Researcher: The target is a Bacteroidota acyl-CoA thioesterase: MGGVSKSFRCTLEVRDYELDSQGIVNNAVYLNYLEHARHLFLRETGQEFNDWHKKGIDPVVRRLEIEYRQSLQGGDQFEIETWVEQKGYVRFLFHQRIVRGDEEVLTAVITVVFVRNGRPVQPPQEMVEALREFSKQE

The starting minibinder is: MDFVLSVGDVRARVSLEPSPDDPNSVVVRIEFLNYGYRDSSDFIHELMRMLNPFIRAVRRRRFDEEALNSLVSFRTLRVSAREAIAEALAAAS

Modelled complex:
């Protein structure tokens, strides 16, 4: 019964052109879904990755862990849950989960480090504060 | 399956393995071993597209002739895979 943190949720639908020859979503396409959800998540809290980019601060993915459990098919509607965790001084983790009804389709942990002038920096403080209610307690 | 991929100045450890609690699930891990100063999104997408046949083979619980052919093809073309990834990265810059 760990984290009591709130998760951000958005809903997407599979497009037919995202399917491979076997009629299921290509596994690389899930990365697009997850990335889109991260952008929506920040925007919901008044943040945008592009705003940080304009200030010379860019998020860089250092590690990606994805567990593929089920396959999505054409016309499926699914929900993406997103929450965050700061680990140490520079690492910022996006935890994401894709569900279709009661079925867990995919889980992901994406480790991001923010970079300015070629060097790791702490995550932007305004962003950390804005995302606090979506942060993992532990 | 665990390997280190080097393309230009990008170096990443990549692994694929069945989930310990569900053999029909696959865990994919990509960890960059150097400090990249570039957007790695295109690289990760292309790598995942190349890994798609292997992910499918593990999930079907058939790491057999079809999966071996995909795996042999990937290992046999390891140089060309690196070249293809490098070309994709160069085209994006």

Modeller: Every structure and binding outcome here is a prediction, with no measurements behind it.

Researcher: The first step gives the binder phenylalanine in place of Val28, glutamine in place of Phe32 and glutamate in place of Ile44. Gain or loss?

Modeller: A large predicted loss. Strand positions 28 and 32 keep their backbone pairing, but 28 leaves target Tyr68. On the helix, Glu44 only grazes target Val61, a nonpolar neighbour that probably suits isoleucine better.

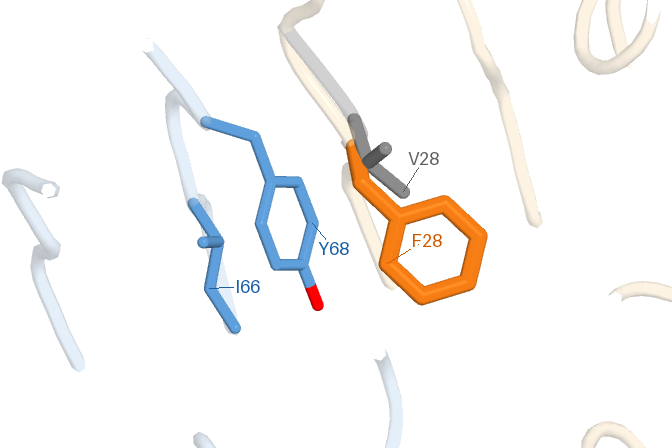
Phenylalanine in place of Val28 near Ile66 and Tyr68, with old side chains gray, new orange and target residues blue. Each close-up shows one of several predicted models, with close polar atoms joined by dashes; the description keeps to bonds found in a majority of the models.

Researcher: How does complex formation fare with glutamate in place of Ser25, isoleucine in place of Arg56 and leucine in place of Arg59?

Modeller: It is predicted to be strongly disfavoured, with no reliable placement of the binder. In the parent sequence, helix residue Arg56 salt-bridges target Asp20, and Arg59 hydrogen-bonds to target Ser71. Hydrocarbon side chains can do neither.

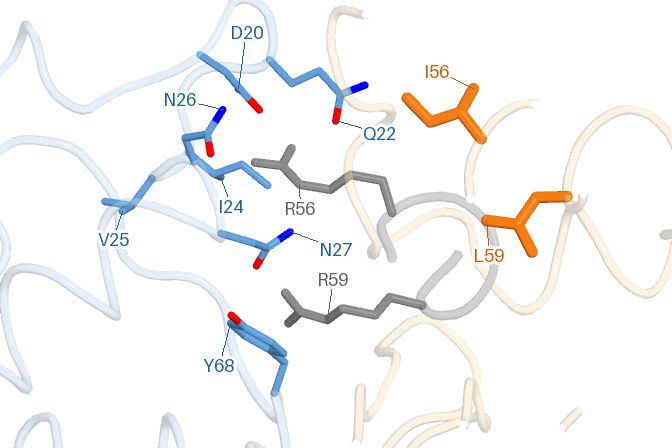
Isoleucine and leucine in place of Arg56 and Arg59, overlaid on the parent pose near Asp20, Gln22 and Tyr68.

Researcher: Tryptophan in place of Ile30, valine in place of Phe32 and threonine in place of Arg56: improvement or regression?

Modeller: A large predicted regression. The strand stays paired and Trp30 reaches target Val61. But Thr56 bonds to target Asn27 instead of Asp20 and Gln22, probably a poor trade.

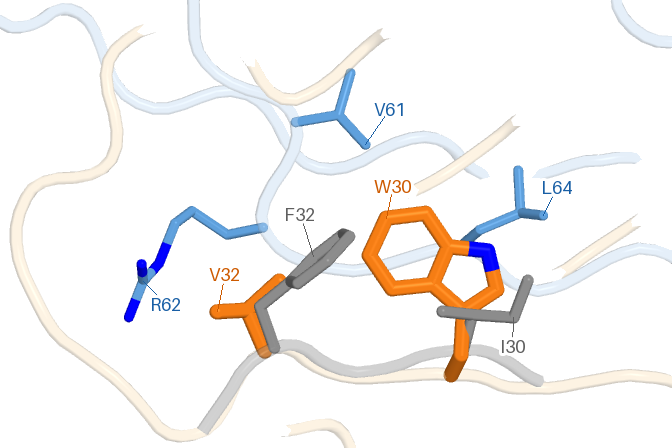
Tryptophan and valine in place of Ile30 and Phe32, near Val61, Arg62 and Leu64.

Researcher: Does affinity improve with tryptophan in place of both Val26 and Val27, and glutamine in place of Leu33?

Modeller: No, predicted affinity is much poorer. Trp27 adds contact with target Ile66, and loop position 33 stays peripheral. Binder Ile55 loses target Asn27 and Tyr68, so the bulkier strand may displace the helix.

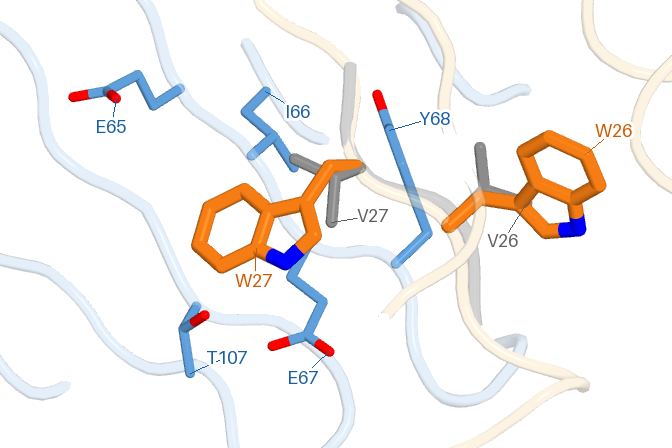
Tryptophans in place of Val26 and Val27, beside Glu65 through Tyr68.

Researcher: Is aspartate in place of Asn34, with phenylalanine in place of Ile44 and serine in place of Arg56, a gain?

Modeller: It is a predicted loss. Loop position 34 has little contact either way, and Phe44 adds target Leu64. Ser56 cannot replace arginine's bridge to target Asp20, which may outweigh that.

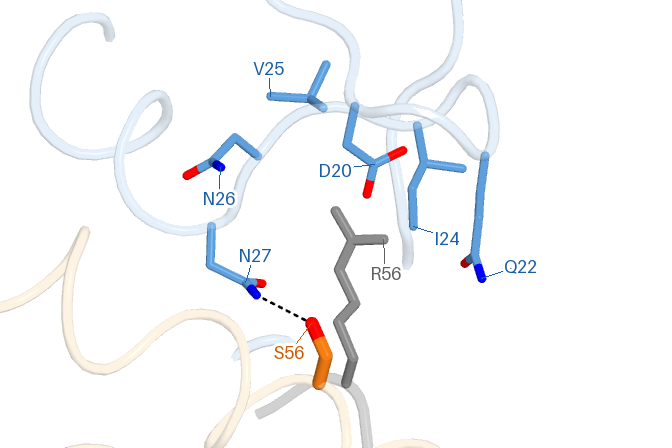
Serine in place of Arg56, near Asp20, Gln22 and Asn27.

Researcher: What happens to the complex with methionine in place of Val28, tryptophan in place of Arg29 and aspartate in place of Glu31?

Modeller: Its formation is predicted to be strongly disfavoured. Along the strand, Asp31 gains a salt bridge to target Arg63, but 29 loses one to target Glu65. Met28 gives up target Tyr68, suggesting compact valine fits better.

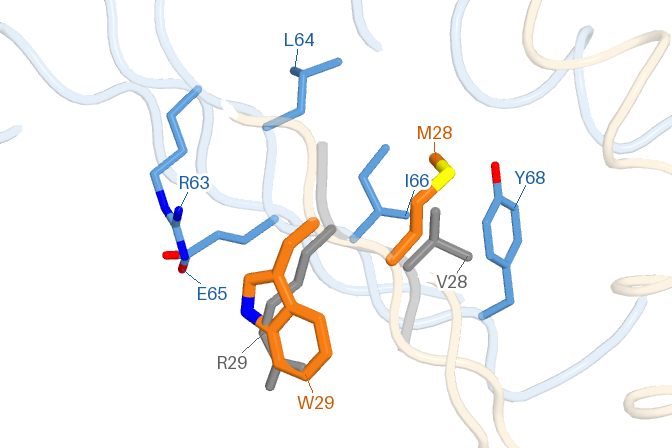
Methionine and tryptophan in place of Val28 and Arg29, near Arg63, Glu65 and Tyr68.

Researcher: Do glycine in place of Asp9, alanine in place of Val26 and tyrosine in place of His45 improve on the parent sequence?

Modeller: They are a predicted improvement, and all carry forward. Helix position 45 trades a hydrogen bond to target Asn32 for ring contact with it and target Ala28, plausibly a snugger fit. Ala26 keeps its backbone pairing and Gly9 is off the interface, though credit cannot be separated.

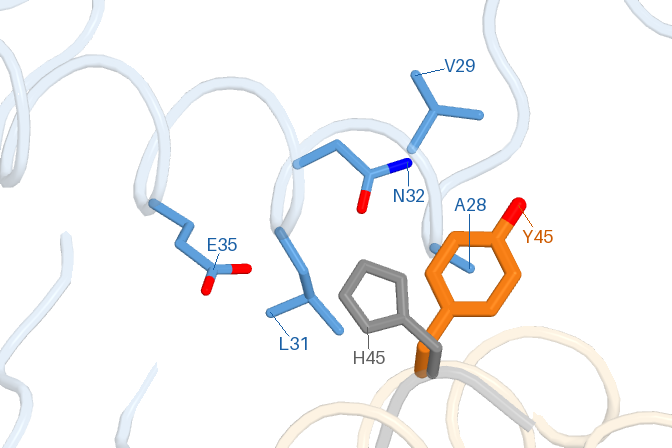
Tyrosine in place of His45, near Ala28 and Asn32.

Researcher: Is affinity better with phenylalanine in place of Tyr35, aspartate in place of Asn52 and glutamine in place of Arg59?

Modeller: No, predicted affinity is about equal, so the parent sequence stays. Loop residue Phe35 adds target Val113 and Val115, and helix residue Asp52 keeps hydrogen-bonding to target Asn27. Gln59 loses its bonds to target Arg69 and Ser71, perhaps offsetting the added contact.

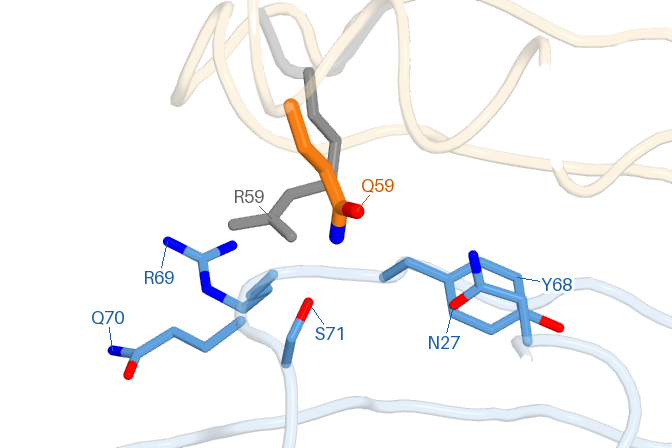
Glutamine in place of Arg59, near Tyr68 through Ser71.

Researcher: Gain or loss for lysine in place of Val28, tyrosine in place of Phe32 and lysine in place of Arg60?

Modeller: A large predicted loss, with no dependable pose. Lys28 would put a charge where valine meets target Tyr68, a likely cost. The parent contacts of Phe32 with target Arg62 and Arg60 with target Gln22 are also at stake.

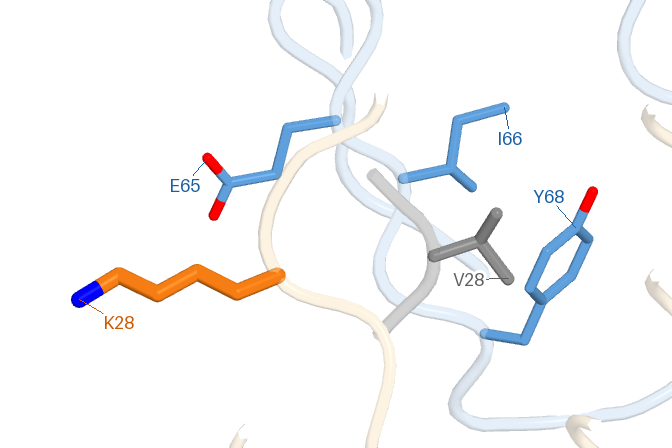
Lysine in place of Val28, overlaid on the parent pose near Ile66 and Tyr68.

Researcher: How do arginine in place of Phe74, proline in place of Arg75 and arginine in place of Ala86 affect complex formation?

Modeller: They are predicted to leave it essentially unaffected, and are not kept. These loop and helix positions make no lasting target contact before or after.

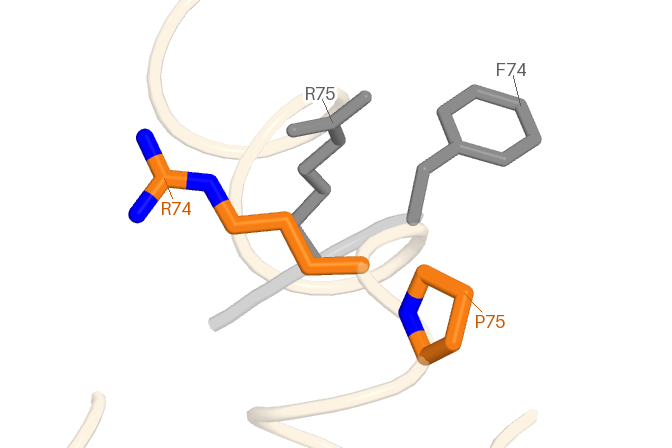
Arginine and proline in place of Phe74 and Arg75, with the old binder overlaid on the new pose and no target residue nearby.

Researcher: Alanine in place of Asp22, leucine in place of Asn24 and isoleucine in place of Ala26: improvement or regression?

Modeller: A predicted regression. Ile26 adds contact with target Tyr68 and Leu24 stays marginal, but the binder's loop loses Asp22's salt bridge to target Arg69, a plausible cause.

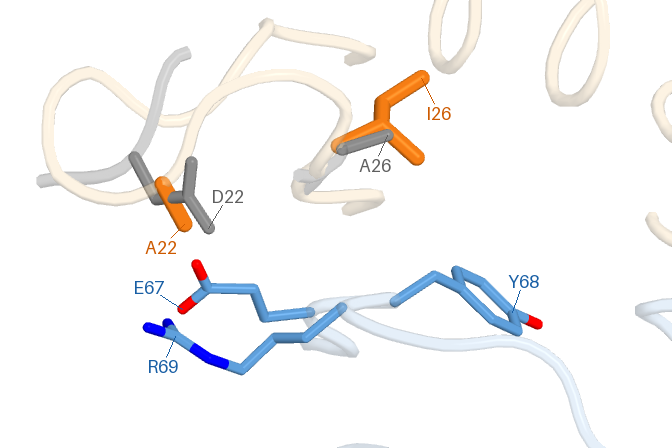
Isoleucine and alanine in place of Ala26 and Asp22, near Tyr68 and Arg69.

Researcher: Does affinity rise with serine in place of Ala26, leucine in place of Ile55 and glutamine in place of Arg56?

Modeller: No, it is predicted to fall sharply. Ser26 stays paired, but Leu55 loses target Tyr68 and Gln56 holds nothing consistently. Polarity apparently cannot replace arginine's reach and charge.

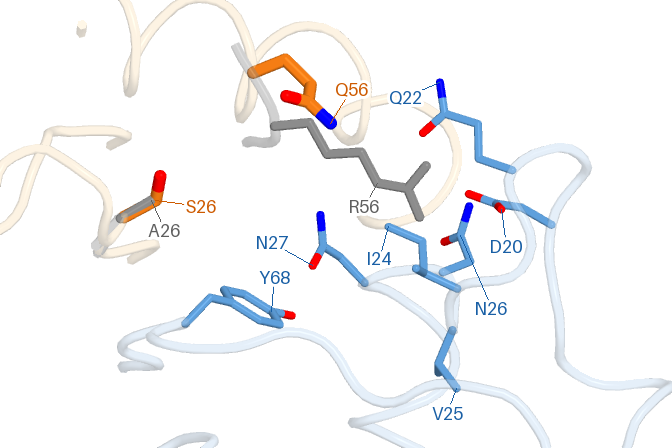
Glutamine and serine in place of Arg56 and Ala26, near Asp20, Gln22 and Tyr68.

Researcher: What about alanine in place of Ser25, isoleucine in place of Phe32 and arginine in place of Ser41?

Modeller: A predicted gain, giving a new parent sequence. Helix residue Arg41 salt-bridges target Glu35, which serine hardly reaches. Ala25 keeps target Arg69 but loses Glu67, while Ile32 stays paired with target Arg62 and binder Gly36 and Tyr37 join it there. The bridge may help, but is not tested alone.

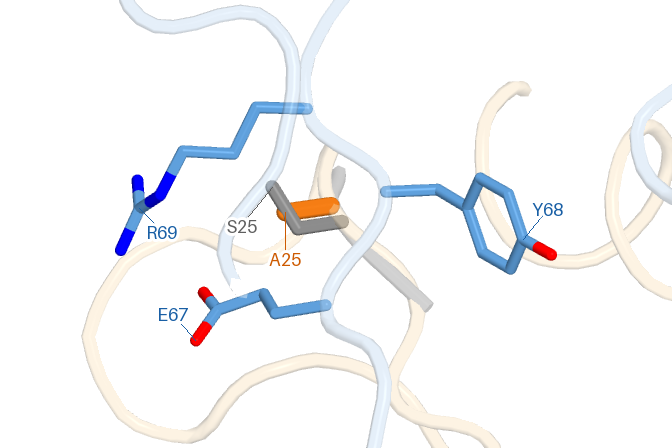
Alanine in place of Ser25, near Glu67 and Arg69.

Researcher: Is the complex favoured by methionine in place of both Ile30 and Arg59, and leucine in place of Val72?

Modeller: No real change is predicted, so none carries forward. Met30 stays paired with target Leu64, and Leu72 is off the interface. Met59 lies along target Tyr68 to Gln70 without arginine's hydrogen bonds, suggesting those are dispensable.

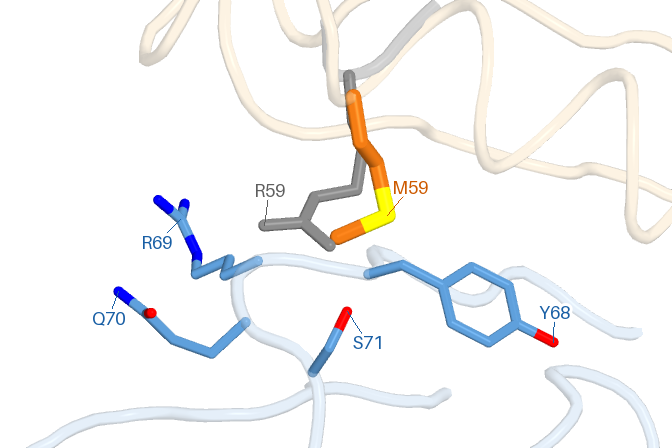
Methionine in place of Arg59, beside Tyr68 through Ser71.

Researcher: Are glutamate in place of Ile32, valine in place of Met48 and threonine in place of Arg59 an improvement?

Modeller: They are a predicted regression. Glu32 loses its pairing with target Arg62, despite their opposite charges. On the helix, the shorter Val48 no longer reaches target Tyr68, while Thr59 keeps only that residue.

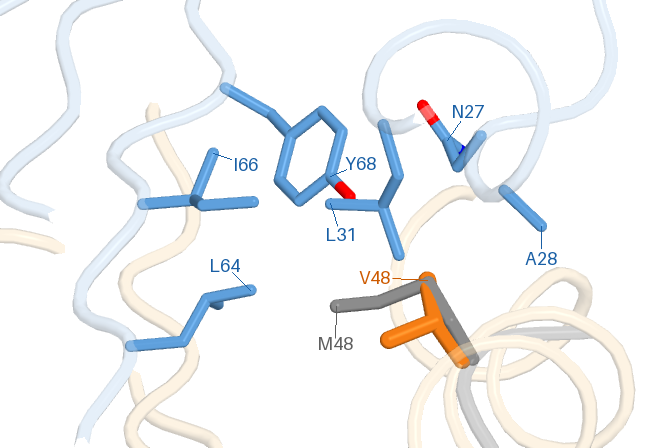
Valine in place of Met48, near Ala28, Leu31 and Tyr68.

Researcher: Is affinity better with isoleucine in place of Ala26, aspartate in place of Asn34 and tryptophan in place of Ile44?

Modeller: No, predicted affinity is poorer. The mutated positions keep their contacts, but binder Tyr37 loses target Arg62 and Val113. Bulk at 44 may shift that loop, though the contacts leave the cause uncertain.

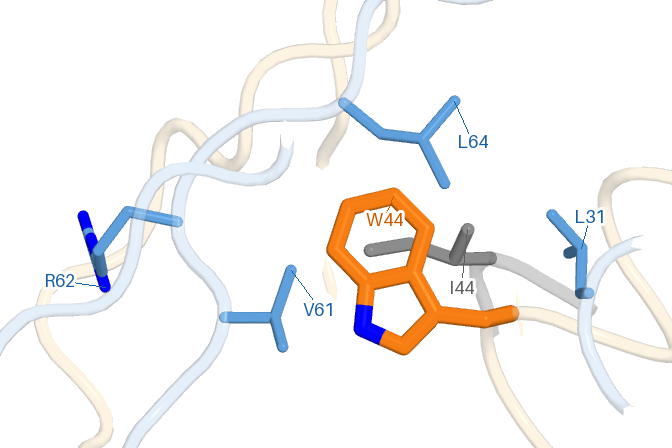
Tryptophan in place of Ile44, near Val61 and Leu64.

Researcher: Gain or loss for glutamine in place of Ile32, threonine in place of Asn52 and leucine in place of Ile55?

Modeller: A large predicted loss. Gln32 stays paired, but Thr52 drops the hydrogen bonds to target Asn27, and Leu55 again misses target Tyr68. Both probably loosen the helix.

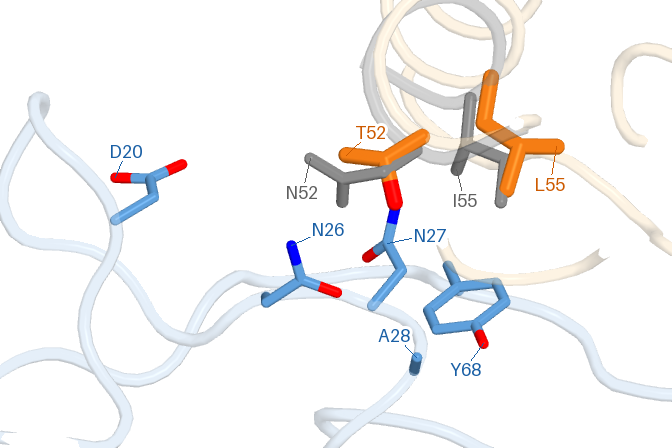
Threonine and leucine in place of Asn52 and Ile55, near Asn27 and Tyr68.

Researcher: Which design is best overall?

Modeller: The one carrying Gly9, Ala25, Ala26, Ile32, Arg41 and Tyr45, predicted to bind better than the start: MDFVLSVGGVRARVSLEPSPDDPNAAVVRIEILNYGYRDSRDFIYELMRMLNPFIRAVRRRRFDEEALNSLVSFRTLRVSAREAIAEALAAAS

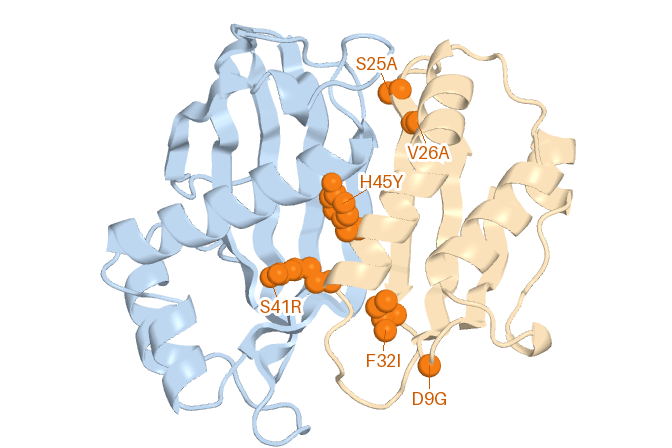
The final complex, with target pale blue, binder pale orange and mutated side chains as orange spheres.

Researcher: What does this target want?

Modeller: The predictions favour a binder strand paired with target Arg62 through Tyr68, with small Ala26, compact Val28 and Ile32. Alongside, they favour a helix offering nonpolar Ile44, Met48 and Ile55, aromatic Tyr45, and a hydrogen-bonding partner for target Asn27 at 52. Binder Arg56, Arg41 and Asp22 complement target Asp20, Glu35 and Arg69, while position 59 is more tolerant.

Since mutations come in groups, individual effects remain inferences. Still, the predictions argue against replacing Arg56, putting bulk or charge at 28 or 44, and placing glutamine or glutamate at 32.